Q: The target is a DUF5063 domain-containing protein from the Erythrobacter/Porphyrobacter group. The site has exposed aromatic side chains on strands, bordered by acidic residues and an arginine. How can a 91-residue minibinder cover the greasy part while satisfying the charges?

Target sequence: MNEHRTRIESAIHRYLSHFQPDNISSDLRDVAVSLDGLVQVYFETPDVEPLSENPTEAPGIDEAAFSRNAARFFEGDDVIWLVDSKGGHDQDPVCTFATSELAEIANDLTKVLWEFKNGAEADAIWEFRFGYQSHWGDHLHRVRHYLHGLAAW

Starting binder: SSEYMDALGALAYKLFVAAREYEESGDKEAAREELEEIFEDFLEENPDFEGAKDLMEDYIEKILNAPDPTKKVKELLAELKEWILENFLGQ

Predicted structure:
Amino acid sequence: MNEHRTRIESAIHRYLSHFQPDNISSDLRDVAVSLDGLVQVYFETPDVEPLSENPTEAPGIDEAAFSRNAARFFEGDDVIWLVDSKGGHDQDPVCTFATSELAEIANDLTKVLWEFKNGAEADAIWEFRFGYQSHWGDHLHRVRHYLHGLAAW
Amino acid sequence: SSEYMDALGALAYKLFVAAREYEESGDKEAAREELEEIFEDFLEENPDFEGAKDLMEDYIEKILNAPDPTKKVKELLAELKEWILENFLGQ
Repeated sequence: MNEHRTRIESAIHRYLSHFQPDNISSDLRDVAVSLDGLVQVYFETPDVEPLSENPTEAPGIDEAAFSRNAARFFEGDDVIWLVDSKGGHDQDPVCTFATSELAEIANDLTKVLWEFKNGAEADAIWEFRFGYQSHWGDHLHRVRHYLHGLAAW
Repeated sequence: SSEYMDALGALAYKLFVAAREYEESGDKEAAREELEEIFEDFLEENPDFEGAKDLMEDYIEKILNAPDPTKKVKELLAELKEWILENFLGQ
């Protein structure tokens, strides 16, 4: 039980570390590898029942500060063209922004860390798993594909 | 992303399509009318962006007179992202 918490928290901190204002050493490959680490931890983590029926309203990130820090990885152009892979031939593409996708992931995972610290461990694990299934996982796979094309491997 | 970045993404799609059509046709007056309609519809759907109206309208002629209209659209989007960060997402 505690090893899963440790693995989740470590994977989250590794991801968030790239976007700290004083981090000058991370590159796009490091970001992509840390996203892969989050997916790995998800699949290693067993399902749990939450203890709370009402979600705690955890604070999120400072989106403006995060987005400005994330922009360092993209030379003024982070536009992603998306086609919903489950859409029909008549569904229009959309655009999103890599910095926004990274922020969506960071916001959810910051809330998971807050719940580990301030709430029940089971609720935090449940939010981590549910977020992959329903929210930050989709953003991760969108941006991970984009990063594959940009990063030096 | 925030609802504001989602709105900007929807605008971005329409602007890139319009810029591509202009690059292919060379019809500046048709492109001007299309850009005006895109911004008018966007502001109607997203009234919180009224403070960026002059920025968007100033870019109509910049896009139409640029050697690379698509690059000029990217420049507008970068300015609108910064505007969103300054006006909606806090500091």

A: All structures and binding effects here are computed, not measured. Initially, binder helix 1 lies against the target's Trp81, Pro93, Cys95 and Phe97, while helix 4 forms salt bridges with the target's Asp77, Asp78 and Arg68.

Q: Is binding lower or higher with tryptophan in place of the binder's Tyr13 and lysine in place of its Glu82?

A: Lower, the prediction says, so the start remains the incumbent, the best design so far. Tryptophan rests on the target's Trp81 and Pro93 as tyrosine does, but lysine forfeits the salt bridge to target Arg68. The charge reversal is a plausible cause, though the mutations come together.

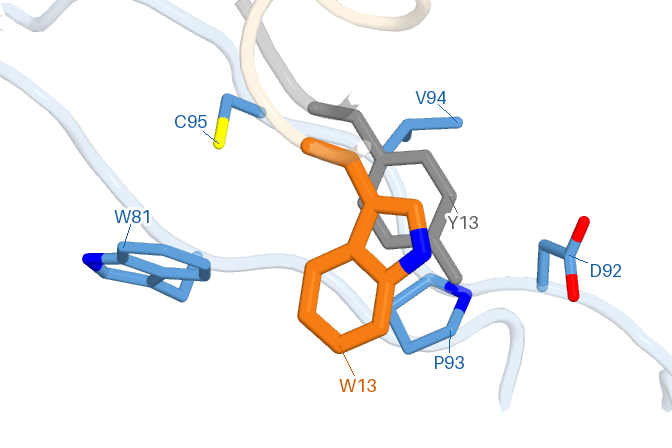
Tryptophan in place of Tyr13 near target Trp81 and Pro93, with the old side chain gray, the new orange and target residues blue. Here and below, any dashes link polar atoms that lie close in one sampled model; the text goes by what most predictions agree on, which may be fewer bonds.

Q: Would asparagine in place of Ser2, with leucine in place of Phe16, make binding weaker or stronger?

A: Stronger, as modelled, and both carry forward. Leucine keeps contact with target Trp81 but leaves Val79, while asparagine only grazes target Glu104, where serine makes a backbone hydrogen bond. These contacts don't explain the gain.

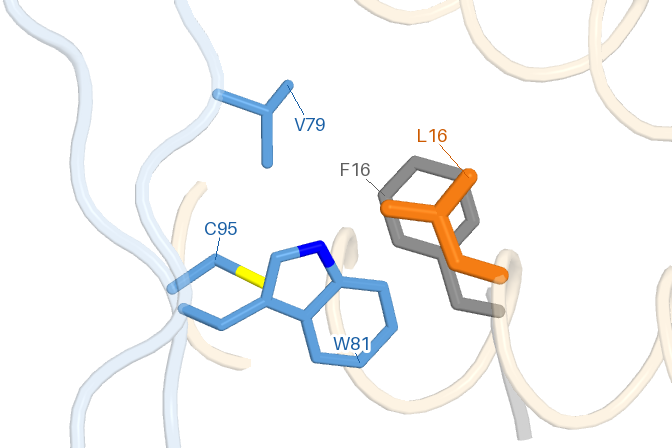
Leucine in place of Phe16, near target Val79 and Trp81.

Q: True or false: relative to the incumbent, alanine in place of Tyr13 would favor binding.

A: True, by prediction, and alanine stays. Its methyl group meets the same target residues as the ring, Trp81, Pro93 and Val94, although binder Ala12 loses contact with target Cys95. A small side chain may let the helix sit more comfortably.

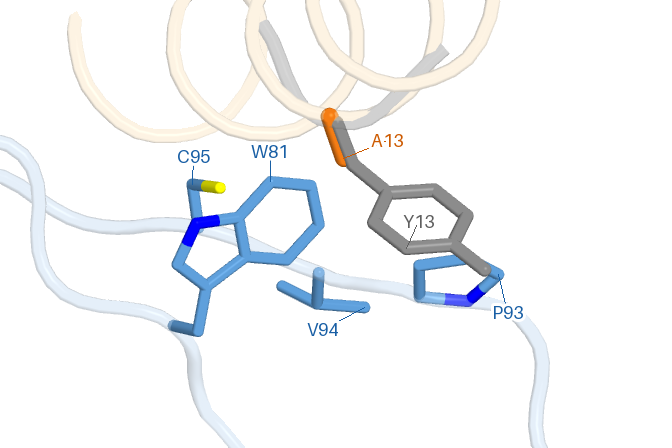
Alanine in place of Tyr13, near target Trp81, Pro93 and Val94.

Q: Is binding lower or higher with arginine in place of the binder's Lys81?

A: Predicted binding is lower. Either residue pairs with target Asp78 and lies against Phe97, and binder Gln91 even gains a hydrogen bond to the backbone of target Glu63. The contacts leave the loss unexplained.

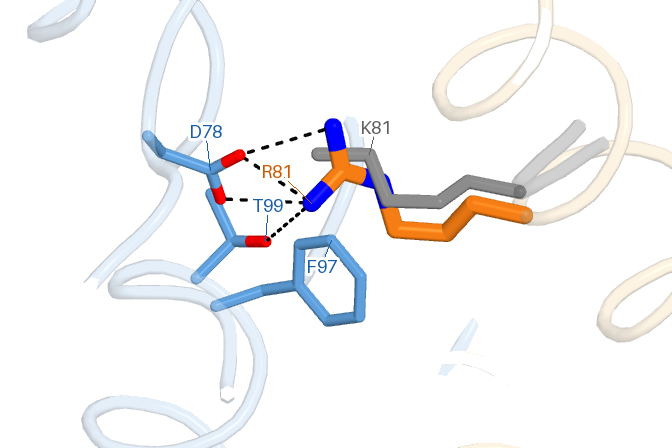
Arginine in place of Lys81, near target Asp78 and Phe97.

Q: Take arginine in place of Asn2, tyrosine in place of Ala13 and phenylalanine in place of Trp83. Weaker or stronger?

A: Far weaker, as computed. Arginine forms salt bridges with target Glu101 and Glu104 and hydrogen bonds with Thr96 and Ser100, but approaches the target's positive Arg142. Binder Ser1 also loses its backbone hydrogen bond to target Glu104. Tyrosine restores bulk already disfavored at 13, and position 83 has no lasting target contact either way. The blame may be shared.

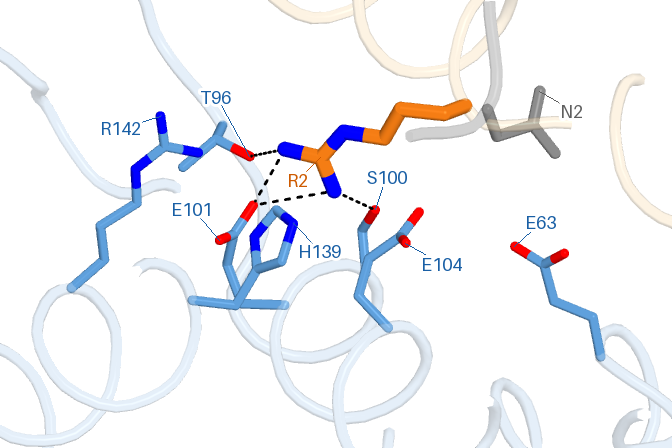
Arginine in place of Asn2, near target Glu101, Glu104 and Arg142.

Q: True or false: methionine in place of Ala13 would favor binding.

A: False; it is expected to disfavor binding. Methionine keeps target Trp81 but loses Pro93 and Val94. Together with tyrosine's result, this suggests that fit matters more here than extra hydrophobic surface.

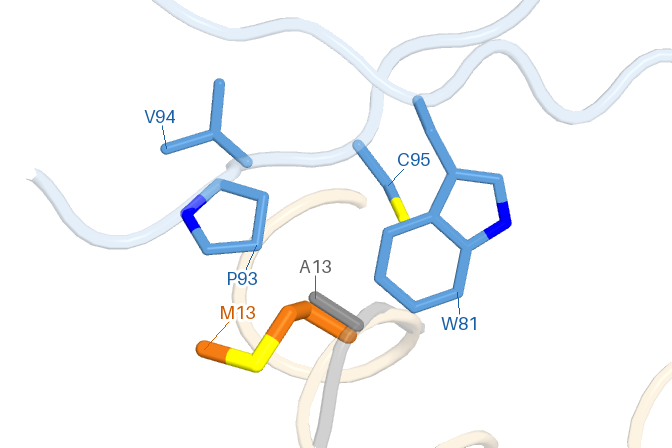
Methionine in place of Ala13, near target Trp81, Pro93 and Val94.

Q: Is binding lower or higher with arginine in place of Gly9, serine in place of Ala66 and glutamine in place of Glu82?

A: Far lower in the prediction, which finds no reliable bound arrangement. In the incumbent, Gly9 hydrogen-bonds backbone to backbone with target Cys95, an approach that may leave no room for arginine. Glutamine also removes a charge that pairs with target Arg68, while Ala66 has no stable contact to lose.

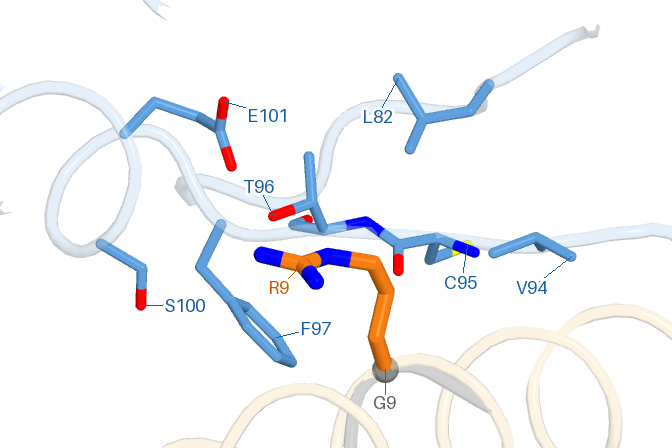
Arginine in place of Gly9, laid onto the earlier design's pose near target Cys95, Thr96 and Phe97.

Q: Would isoleucine in place of Glu82, valine in place of Leu85 and glutamate in place of Gln91 make binding weaker or stronger?

A: Weaker, as modelled. Isoleucine gives up the salt bridge to target Arg68. Leucine spans the target's Ala64, Ser67 and Arg68, whereas the shorter valine reaches only Ala64. Either loss could matter; position 91 holds no lasting contact before or after.

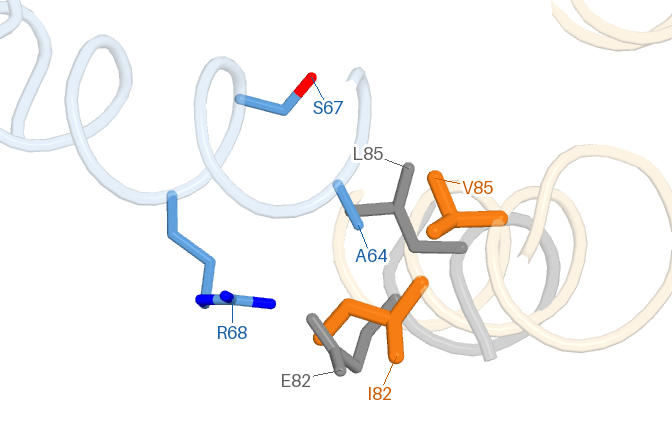
Valine in place of Leu85 and isoleucine in place of Glu82, near target Ala64, Ser67 and Arg68.

Q: True or false: valine in place of Ala10, isoleucine in place of Val17 and lysine in place of Glu37 would favor binding.

A: True, as computed, and all three join the incumbent. Isoleucine settles against target Trp81 and Pro93, which Val17 only brushes. Val10 skims target Val94 and Cys95, and position 37 stays out of steady contact. The longer reach at 17 is a reasonable explanation, but it isn't isolated.

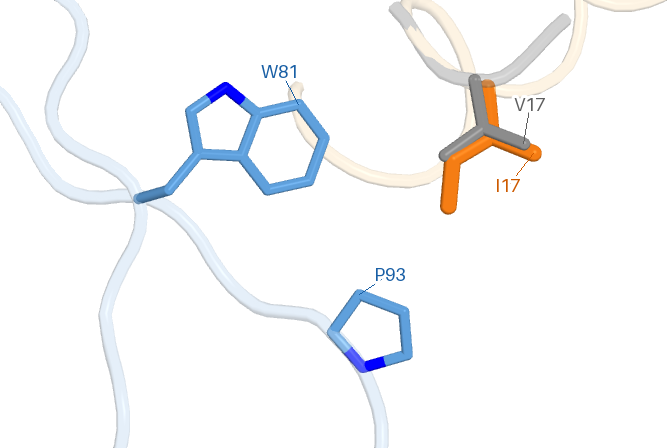
Isoleucine in place of Val17, near target Trp81 and Pro93.

Q: Is binding lower or higher with asparagine in place of the binder's Ala78 and aspartate in place of Glu86?

A: Higher, by prediction, and both are kept. Asparagine's amide adds a hydrogen bond to the backbone of target Gly76, which a methyl group cannot offer. Aspartate turns a glancing contact with target Arg68 into a salt bridge.

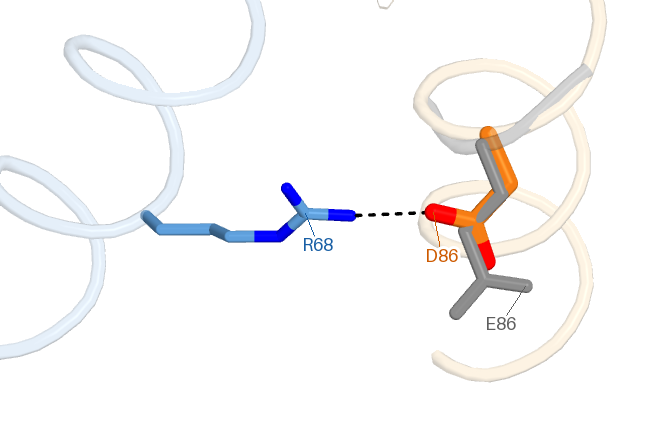
Aspartate in place of Glu86, near target Arg68.

Q: Would asparagine in place of Gly90 make binding weaker or stronger?

A: Probably neither; the predictions are roughly equal, so glycine stays. This loop position loses only a faint contact with target Ala64.

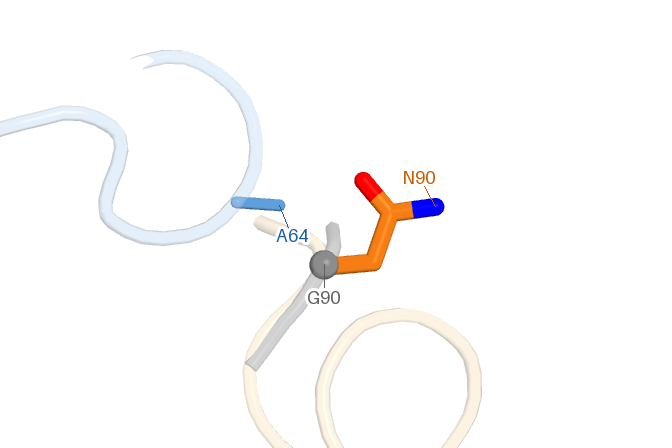
Asparagine in place of Gly90, near target Ala64.

Q: True or false: methionine in place of Leu8, with leucine in place of Gly9, would favor binding.

A: False; predicted binding falls sharply, with no dependable placement on the target. The incumbent's Leu8 leans on target Phe97, beside Gly9's backbone bond to target Cys95. Crowding at 9 is again a suspect, though methionine may contribute.

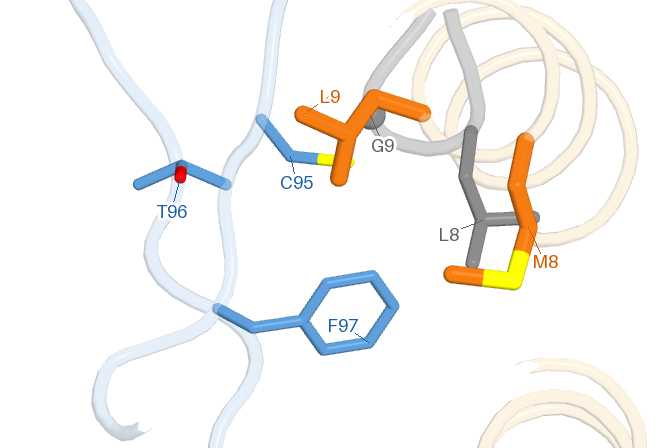
Leucine in place of Gly9 and methionine in place of Leu8, with target Cys95, Thr96 and Phe97.

Q: Is binding lower or higher with histidine in place of Arg20?

A: Neither; it is computed to be essentially the same, and arginine stays. Histidine loses a marginal touch on target Trp81, which apparently contributes little.

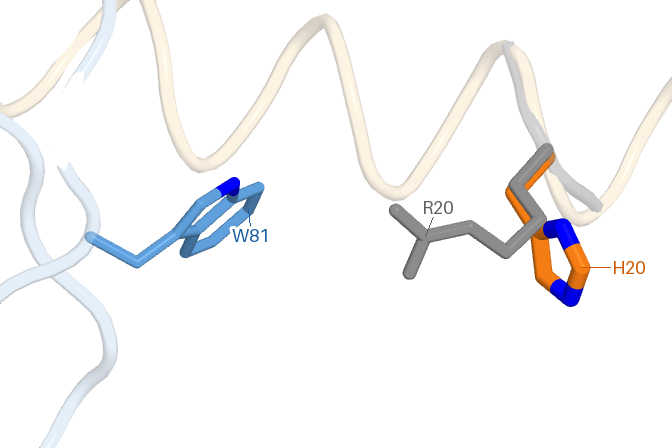
Histidine in place of Arg20, near target Trp81.

Q: Take glycine in place of Asn78, proline in place of Glu82 and isoleucine in place of Leu85. Weaker or stronger?

A: Weaker, the prediction says. The hydrogen bond to target Gly76 disappears, as do the salt bridges from binder positions 82 and 86 to target Arg68. Isoleucine reaches only target Ala64, and binder Met5 loses target Ser100. Proline and glycine may also unsettle helix 4.

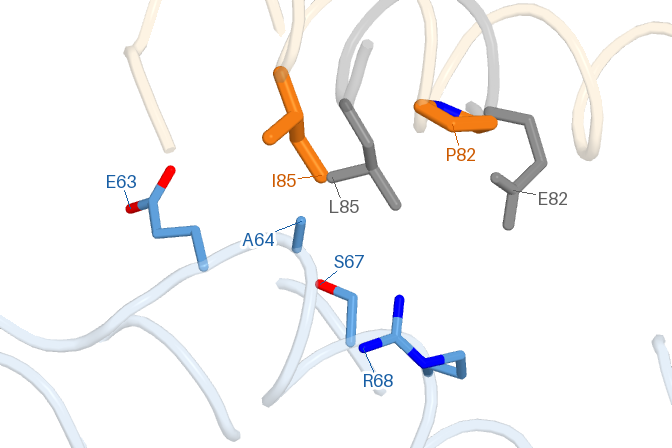
Isoleucine in place of Leu85 and proline in place of Glu82, near target Ala64, Ser67 and Arg68.

Q: True or false: glutamate in place of Asp86 would favor binding.

A: False; modelled binding is about the same, and aspartate stays. Both its salt bridge and binder Leu85's contact with target Arg68 go without evident cost. This reversal suggests that Asn78 supplies most of the gain seen when it arrives with Asp86.

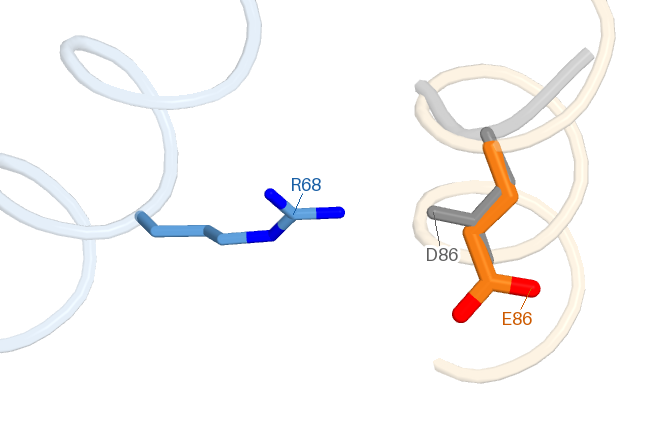
Glutamate in place of Asp86, near target Arg68.

Q: Is binding lower or higher with glutamate in place of Leu8, isoleucine in place of Gly9 and aspartate in place of Ile17?

A: Far lower, as computed, and no convincing complex emerges. Charges replace the hydrophobic side chains covering target Phe97, Trp81 and Pro93, and a branched residue occupies the close approach to Cys95. Both burying charge and crowding could be costly.

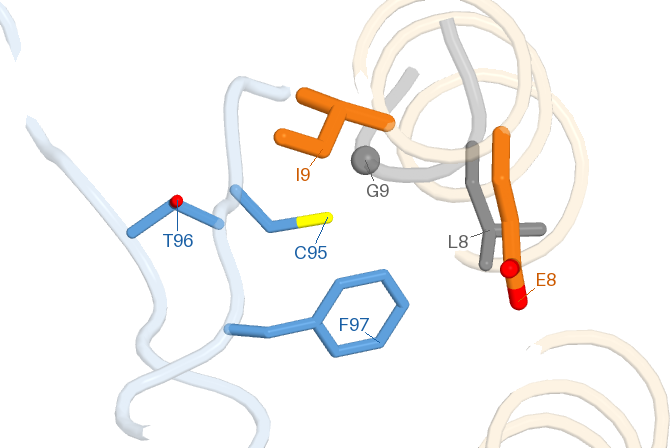
Isoleucine in place of Gly9 and glutamate in place of Leu8, with target Cys95, Thr96 and Phe97.

Q: Which design is best overall?

A: The one carrying Asn2, Val10, Ala13, Leu16, Ile17, Lys37, Asn78 and Asp86. It is predicted to bind far better than the start, with a confidently modelled interface.

Final binder: SNEYMDALGVLAAKLLIAAREYEESGDKEAAREELEKIFEDFLEENPDFEGAKDLMEDYIEKILNAPDPTKKVKELLNELKEWILDNFLGQ

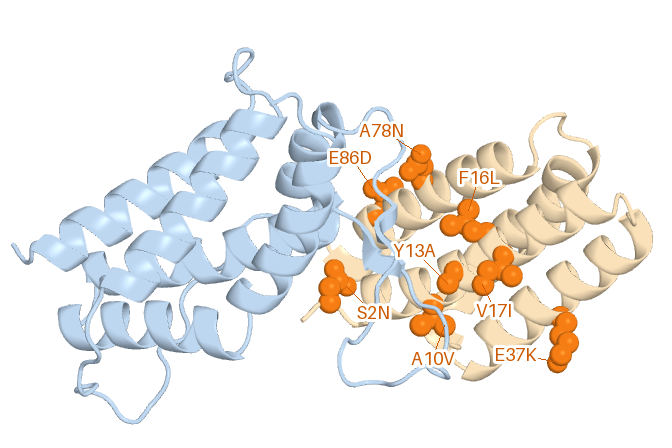
The whole final complex, with the target pale blue, the binder pale orange and side chains that differ from the start as orange spheres.

Q: What does this target want from a binder?

A: On helix 1, the predictions favor small residues flanked by hydrophobic ones: Gly9 against the backbone of target Cys95, Ala13 against target Trp81, Pro93 and Val94, and Leu8, Leu16 and Ile17 covering the target's aromatic rings. On helix 4, they favor Asn78 for target Gly76, Lys81 for target Asp78, Glu82 for target Arg68, and Leu85 across target Ala64, Ser67 and Arg68.

They disfavor bulk at binder position 13 and arginine at 81. With less certainty, since these mutations come in groups, they also disfavor large side chains at 9, acids at 8 and 17, losing the acid at 82, and valine or isoleucine at 85.